# Substitutions in a minibinder against a cyanophycin synthase-like domain

The target was a cyanophycin synthase-like N-terminal domain-containing protein from Oxalobacteraceae.

Target sequence: MRIIDQRYLSSDNRYSTQPCLLSILEVDDAPATPAALASLDQRLLALLPGVRSHSGLVGMRGDDVPQIVRVVQQVALELRRLALNEVTVGFVGVVPRMQGRYRLVLPYAAKNAAAPALRIATQMVSALRAGRAFNLPAAVARLRALADRRLTARPAVAAAA

Starting minibinder sequence: MRIVVEIRRSPSDPKTYLAKVYDPDDPPDGLKSYFSASSPEELREKLSMAISMYLNYERRSRR

Backbone model:
């Protein structure tokens, strides 16, 4: 899966009084089996302290958004919670008449971390689906650094030259 | 507009709430909110956020 388009929406937009990141995800992989989703759940629970279960396993009726897209959304929001203390929810839906494409609308407070958090979430989910490790502390530290650029952008005192 | 809130406990983790917030009269391409919560307080907070997004979205999309 991959992010094929992103757009920042200013405050008081169509979806929220808060600024939002609108993203289009493309999913061209075969649907995950129940066993593969259970394996992903176990790896996510072991790694992410705030993700106890994945919305993809809720078993809710009439769901037209694949479980993997919902999991990516939740991971992105949990990464922002860990890095920045942001607690929020968002919207997800299909892109009309475009098979395999999904809209994610995620409110944000820290603009510089919003798009990177979603990109890192797709990378994390892809790695865990492939049975690979993922360096969560490094990802969280990077998001903190991106969000703090304006607050931590002091001239470094040159050590040598 | 109708807002339906579906909440259940996770089968794999009974301390986790799983939630879906949506309008059942929306077409299949309608926007939905999915989230999890590990406490009743977190669940309440996220439900409030989801409902607020829907009220704002409905107000701006009104015909």
């Amino acid at each position: 899966m991959r992010i094929i388009d992103q757009r920042y929406l200013s405050s008081d937009n169509r979806y929220s009084t808060q600024p939002c990141l609108l993203s289009i995800l493309e999913v061209d992989d075969a649907p995950a089996t129940p066993a593969a989703l259970a394996s992903l759940d176990q790896r996510l629970l072991a790694l992410l302290p705030g993700v106890r279960s994945h919305s993809g396993l809720v078993g809710m009726r009439g769901d037209d958004v694949p479980q993997i897209v919902r999991v990516v959304q939740q991971v992105a929001l949990e990464l922002r919670r860990l890095a920045l203390n942001e607690v929020t929810v968002g919207f997800v839906g299909v892109v009309p008449r475009m098979q395999g494409r999904y809209r994610l609308v995620l409110p944000y407070a820290a603009k510089n971390a919003a798009a990177p958090a979603l990109r890192i979430a797709t990378q994390m989910v892809s790695a865990l689906r492939a049975g690979r490790a993922f360096n969560l502390p490094a990802a969280v530290a990077r998001l903190r650094a991106l969000a703090d650029r304006r607050l931590t952008a002091r001239p470094a005192v040159a050590a040598a030259a | 507009m109708r807002i339906v809130v579906e909440i259940r406990r996770s089968p794999s983790d009974p301390k986790t709430y799983l939630a879906k917030v949506y309008d059942p009269d929306d077409p299949p391409d309608g926007l939905k909110s999915y989230f999890s919560a590990s406490s009743p307080e977190e669940l309440r907070e996220k439900l409030s956020m989801a409902i607020s997004m829907y009220l704002n979205y409905e107000r701006r999309s009104r015909r």

All structures and binding outcomes described here were predicted by computation rather than measured.

## Round 1: E6V, D13E and K46L

The binder substitutions E6V, D13E and K46L together ranked far worse than the starting design, which remained the parent. E6, in the binder's first strand, had rested against target M60, and loop residue D13 against target R52; neither replacement held a lasting contact. In the helix, L46 touched target V87 instead of V89. These lost contacts may explain the decline, although no one substitution could be blamed.

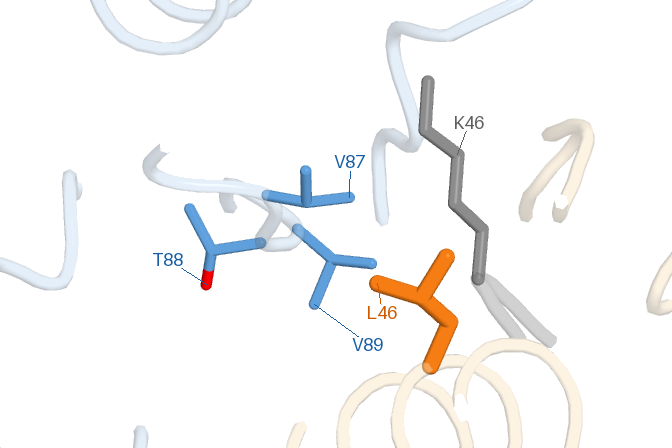
Binder K46L near target V87, T88 and V89, with the old side chain in gray, the new one in orange and target residues in blue. In every panel, a dashed line is a polar contact in that particular model; a bond that most other predictions lack is treated as absent in the text.

## Round 2: S12K, S33I and R60W

With S12K, S33I and R60W, the design ranked far better and became the parent. Binder loop residue S12 had made no stable contact, whereas K12 formed a salt bridge with target D41. In the third strand, S33 had hydrogen-bonded to the backbone of target G90, and I33 instead lay across target V89, G90 and F91. Isoleucine favors strands and plausibly suited this nonpolar surface.

In the binder helix, W60 gave up the arginine's salt bridge with target D12 but still contacted target N13 and R14, keeping a hydrogen bond to the N13 backbone. Nearby, binder M53 reached target Y15, and binder N56 bonded to the backbone of target R14. The gain could not be apportioned among the substitutions.

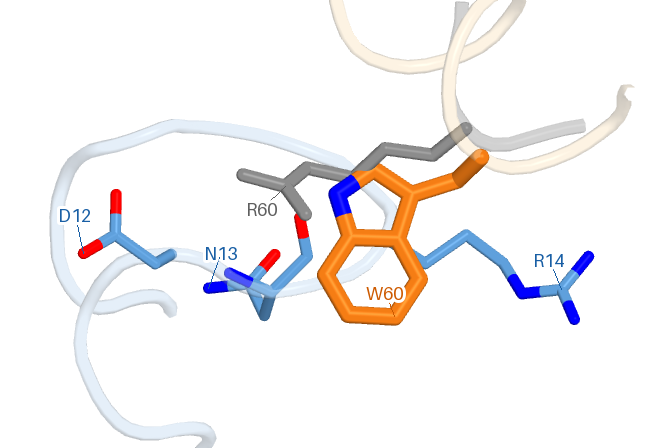
Binder R60W with target D12, N13 and R14.

## Round 3: E6F, K32Q and I33F

Combining E6F, K32Q and I33F gave a design that ranked far worse, and the parent was kept. Binder F6 lost the glutamate's faint contact with target M60. Q32 retained the backbone hydrogen bond with target V92 but not the salt bridge with target D64. F33 covered the same residues as isoleucine, while binder M53 lost target V89 and G90 and gained S16. The larger ring may have crowded the methionine off this shared surface.

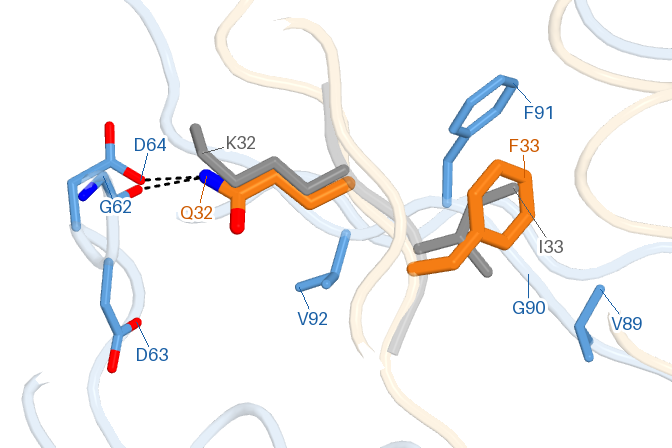
Binder K32Q and I33F with target G62 to D64 and V89 to V92.

## Round 4: R8M, S10L and M49T

The variant carrying R8M, S10L and M49T ranked worse and was set aside. In the binder's first strand, M8 only grazed target M60, against which arginine had rested. Loop position 10 had no persistent contact before or after. In the helix, the shorter T49 met target V89 in place of V87 and T88. The salt bridge from binder K12 to target D41 also disappeared, so the cost may have been spread over several sites.

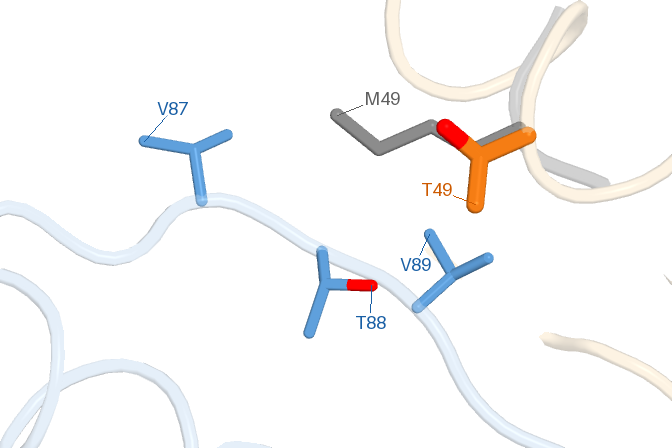
Binder M49T beside target V87, T88 and V89.

## Round 5: K32S

K32S alone ranked better and supplied the next parent. Serine in the binder's third strand gave up the salt bridge with target D64 while preserving the backbone hydrogen bond with target V92. The preceding binder loop gained contacts: P28 met target F91, D29 hydrogen-bonded to target Y15, and L31 lay against target V92. The salt bridge was thus dispensable in the model, and a small side chain may have let the loop settle more closely.

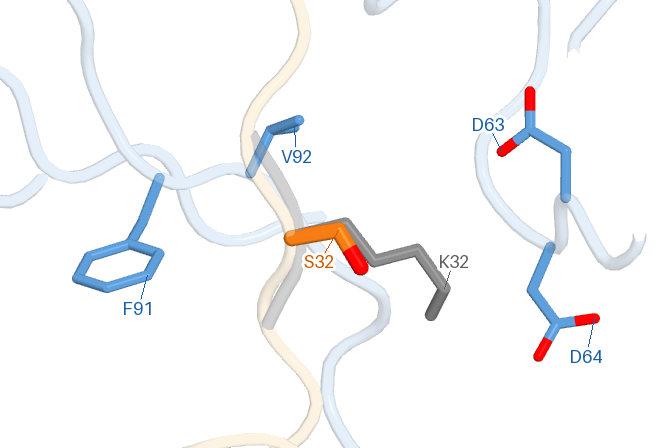
Binder K32S with target D63, D64, F91 and V92.

## Round 6: T16I

T16I left the ranking about the same, and the parent stood. Threonine in this binder loop had leaned against target R52, which isoleucine only brushed. Replacing the hydroxyl with a nonpolar group apparently offered little beside this charged residue.

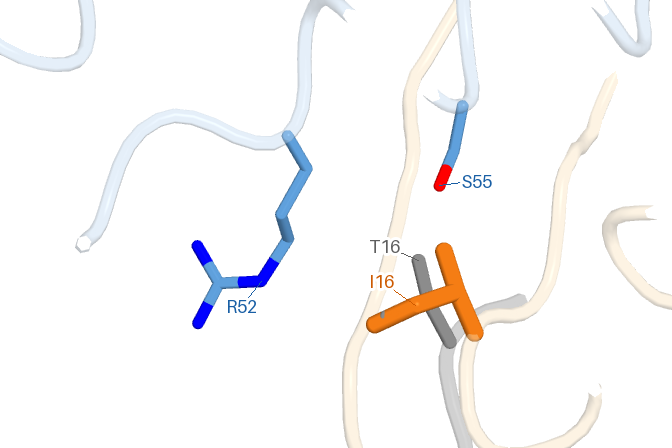
Binder T16I near target R52 and S55.

## Round 7: S61N

The S61N variant ranked level with the parent and was not retained. Neither polar side chain, near the end of the binder helix, engaged the target consistently, which probably explains the indifference.

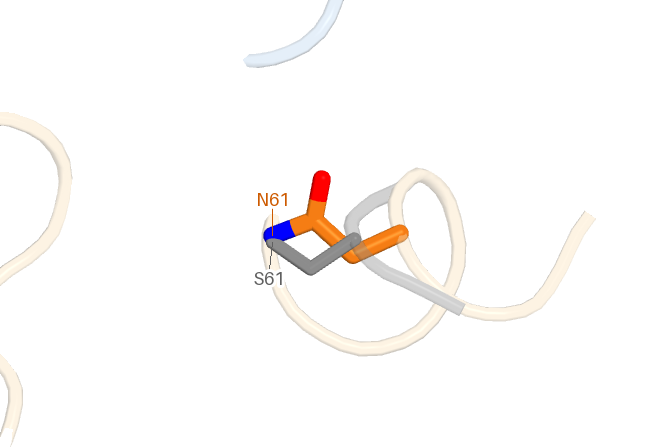
Binder S61N, with no target residue close enough to be drawn.

## Round 8: P11E, L31E and K46E

Introducing P11E, L31E and K46E produced a design that ranked far worse and was discarded. It could not be placed reliably on the target, so only the parent's contacts offered clues. Binder P11 had no regular partner, K46 had lain against target V89, and loop residue L31 had nestled among target Y15, F91, V92 and R103. Burying a carboxylate in that largely nonpolar site would probably be costly, though the other glutamates may have contributed.

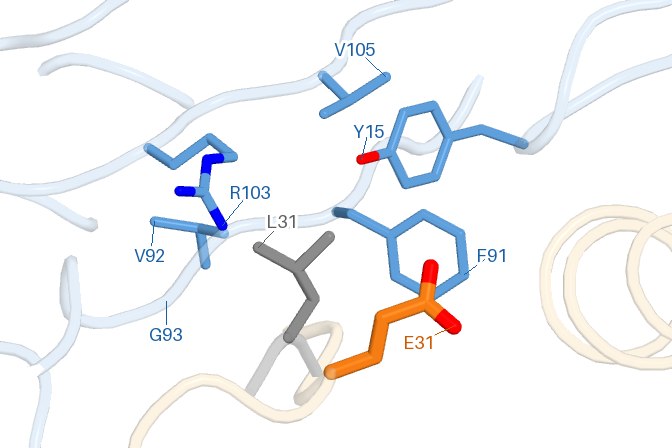
Binder L31E, with the variant laid onto the parent's pose, among target Y15, F91, V92, G93, R103 and V105.

## Round 9: S48R

S48R made no appreciable difference to the ranking, so the parent was unchanged. Serine at this position of the binder helix had no lasting contact with the target, and the longer, charged arginine found none either.

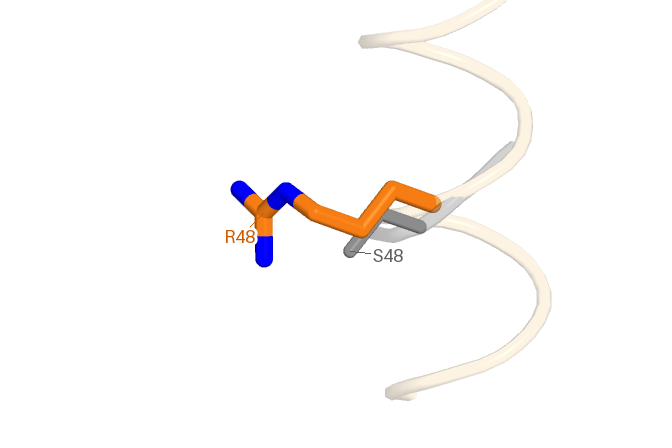
Binder S48R, with no target residue near enough to show.

## Round 10: T16I, M49K and S61N

Together, T16I, M49K and S61N ranked about the same as the parent and were not carried forward. Binder I16 stayed against target R52, and N61 grazed target R14. K49 preserved the methionine's contacts with target V87 and T88, presumably through the hydrocarbon part of its side chain. Elsewhere, binder S36 gained a hydrogen bond to the backbone of target S53, while binder K20 lost target M60 and binder I33 lost target G90.

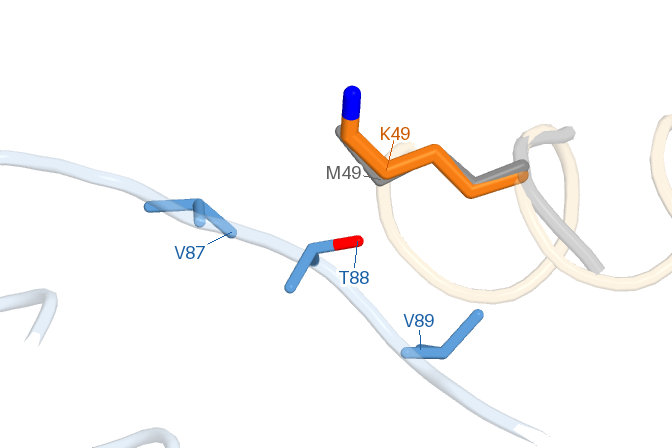
Binder M49K with target V87, T88 and V89.

## Round 11: G30P, M49L and Y57K

The design with G30P, M49L and Y57K ranked far worse and was dropped. No dependable binding arrangement was predicted. In the parent, binder G30 had skimmed target V92, G93 and V94, M49 had contacted target V87 and T88, and Y57 had rested against target R14 and Y15. Proline may have distorted the loop leading to binder L31, and lysine removed an aromatic face from the helix, but neither these effects nor that of the branched leucine was isolated.

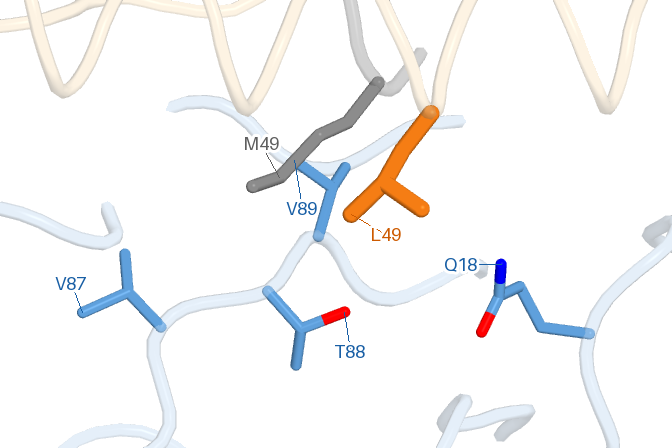
Binder M49L near target Q18, V87, T88 and V89.

## Round 12: E6F, L31Q and Y54K

E6F, L31Q and Y54K ranked far worse as a set, leaving the parent in place. Binder F6 made fuller contact with target M60 than glutamate had, but binder R8 lost its own contact there. Q31 kept target Y15 and F91 while losing V92 and R103, and K54 replaced the tyrosine ring against target F91. The contacts that binder P28 and D29 had gained in round 5 vanished. Making both side chains beside target F91 more polar was a plausible cause of the decline.

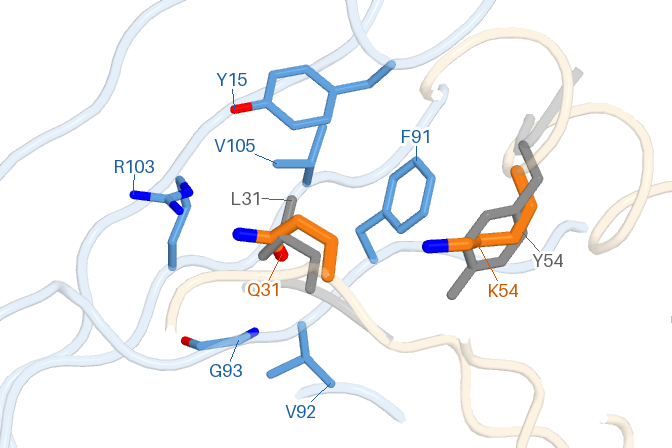
Binder L31Q and Y54K with target Y15, F91, V92, G93, R103 and V105.

## Round 13: E45L

After E45L the ranking was essentially unchanged, and the parent was kept. Glutamate and leucine at this position of the binder helix both made only glancing contact with target V87, probably too little for added hydrophobicity to help.

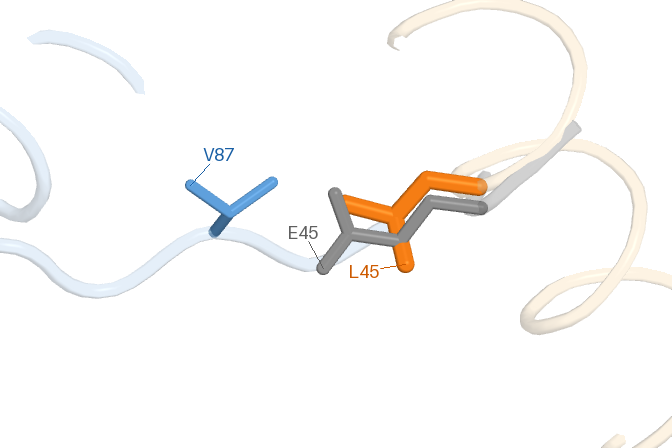
Binder E45L beside target V87.

## Round 14: M49K

On its own, M49K ranked on a par with the parent and was not adopted. Lysine kept target V87 but lost T88. Binder E45 moved against target V87, and binder Y34 lost its backbone hydrogen bond to target Q74. As in round 10, a long, flexible side chain seemed adequate here even when charged.

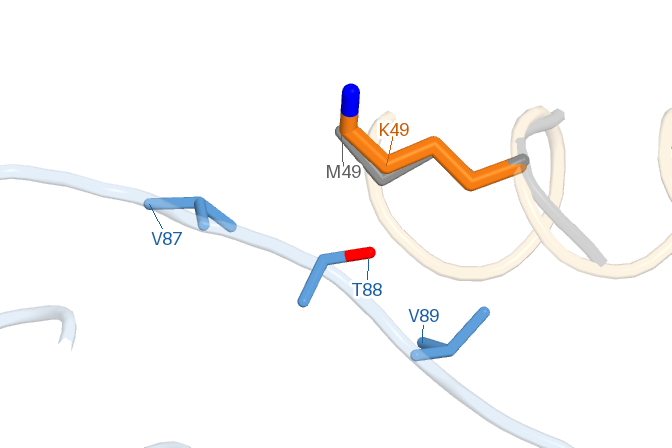
Binder M49K alongside target V87, T88 and V89.

## Round 15: L31F, M53F and W60F

The substitutions L31F, M53F and W60F ranked far worse and were rejected. Binder F31 kept the leucine's partners and added target V105. F53 retained target V89, F91 and P107, exchanging Y15 for S16 and G90, while F60 met target D12, N13 and R14 as tryptophan had. The binder's P28 and D29 again lost target F91 and Y15, respectively. These contacts did not readily explain so large a drop, though rigid rings at 31 and 53 may have fitted poorly.

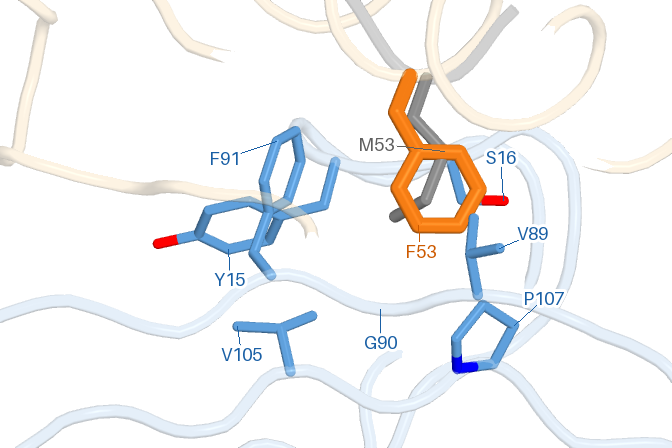
Binder M53F among target Y15, S16, V89, G90, F91, V105 and P107.

## Round 16: E6Y, Y34W and F35Y

With E6Y, Y34W and F35Y, the design ranked worse and did not replace the parent. Binder Y6 settled against target M60, while binder R8 shifted from that residue to target G56. In the third strand, W34 reached target L57 and M60 but lost V92 and the tyrosine's hydrogen bond to target D63. Y35 contacted target V89 as phenylalanine had. The round 5 contacts of binder P28 and D29 were lost as well, suggesting that the added bulk disturbed the fit.

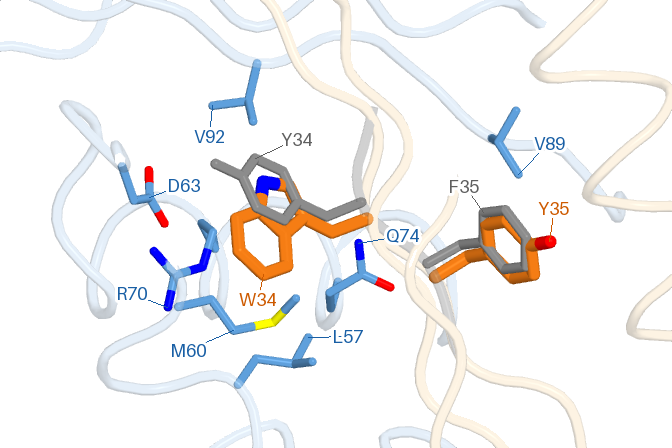
Binder Y34W and F35Y with target L57, M60, D63, R70, Q74, V89 and V92.

## The final design

The best design was the round 5 variant, carrying S12K, K32S, S33I and R60W. It ranked far better than the starting design, and its interface was predicted with confidence.

Final sequence: MRIVVEIRRSPKDPKTYLAKVYDPDDPPDGLSIYFSASSPEELREKLSMAISMYLNYERWSRR

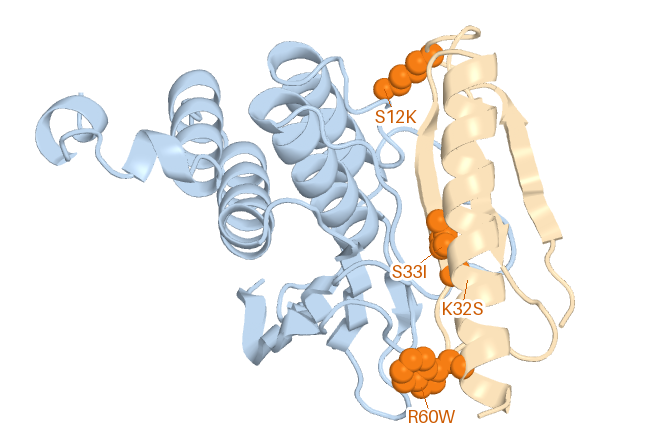
The final complex, with the target in pale blue, the binder in pale orange and side chains that differ from the start as orange spheres.

## What the predictions favor

The predictions favored a binder that paired its backbone with target V92 and covered the nonpolar surface around target V89, F91 and Y15. Binder L31, I33 and M53 supplied aliphatic or flexible side chains there, flanked by aromatic F35, Y54 and Y57. Serine was preferred to lysine at binder position 32, the only gain traced to a single substitution.

Around this core, the favored design placed binder Y34 against target D63 and R70, K12 opposite target D41, and R8 and K20 along target M60. At the target's D12 to S16 loop, binder N56 supplied hydrogen bonds, R59 a salt bridge and W60 an aromatic face. Binder position 49 accepted methionine or lysine, and the single changes at 16, 45, 48 and 61 had little effect.

The predictions argued against polar side chains at binder positions 31, 54 and 57, phenylalanine at 31, 33 and 53, proline at 30, and hydrophobic replacements for E6. Each was tested only alongside other substitutions, so these cautions remained inferences.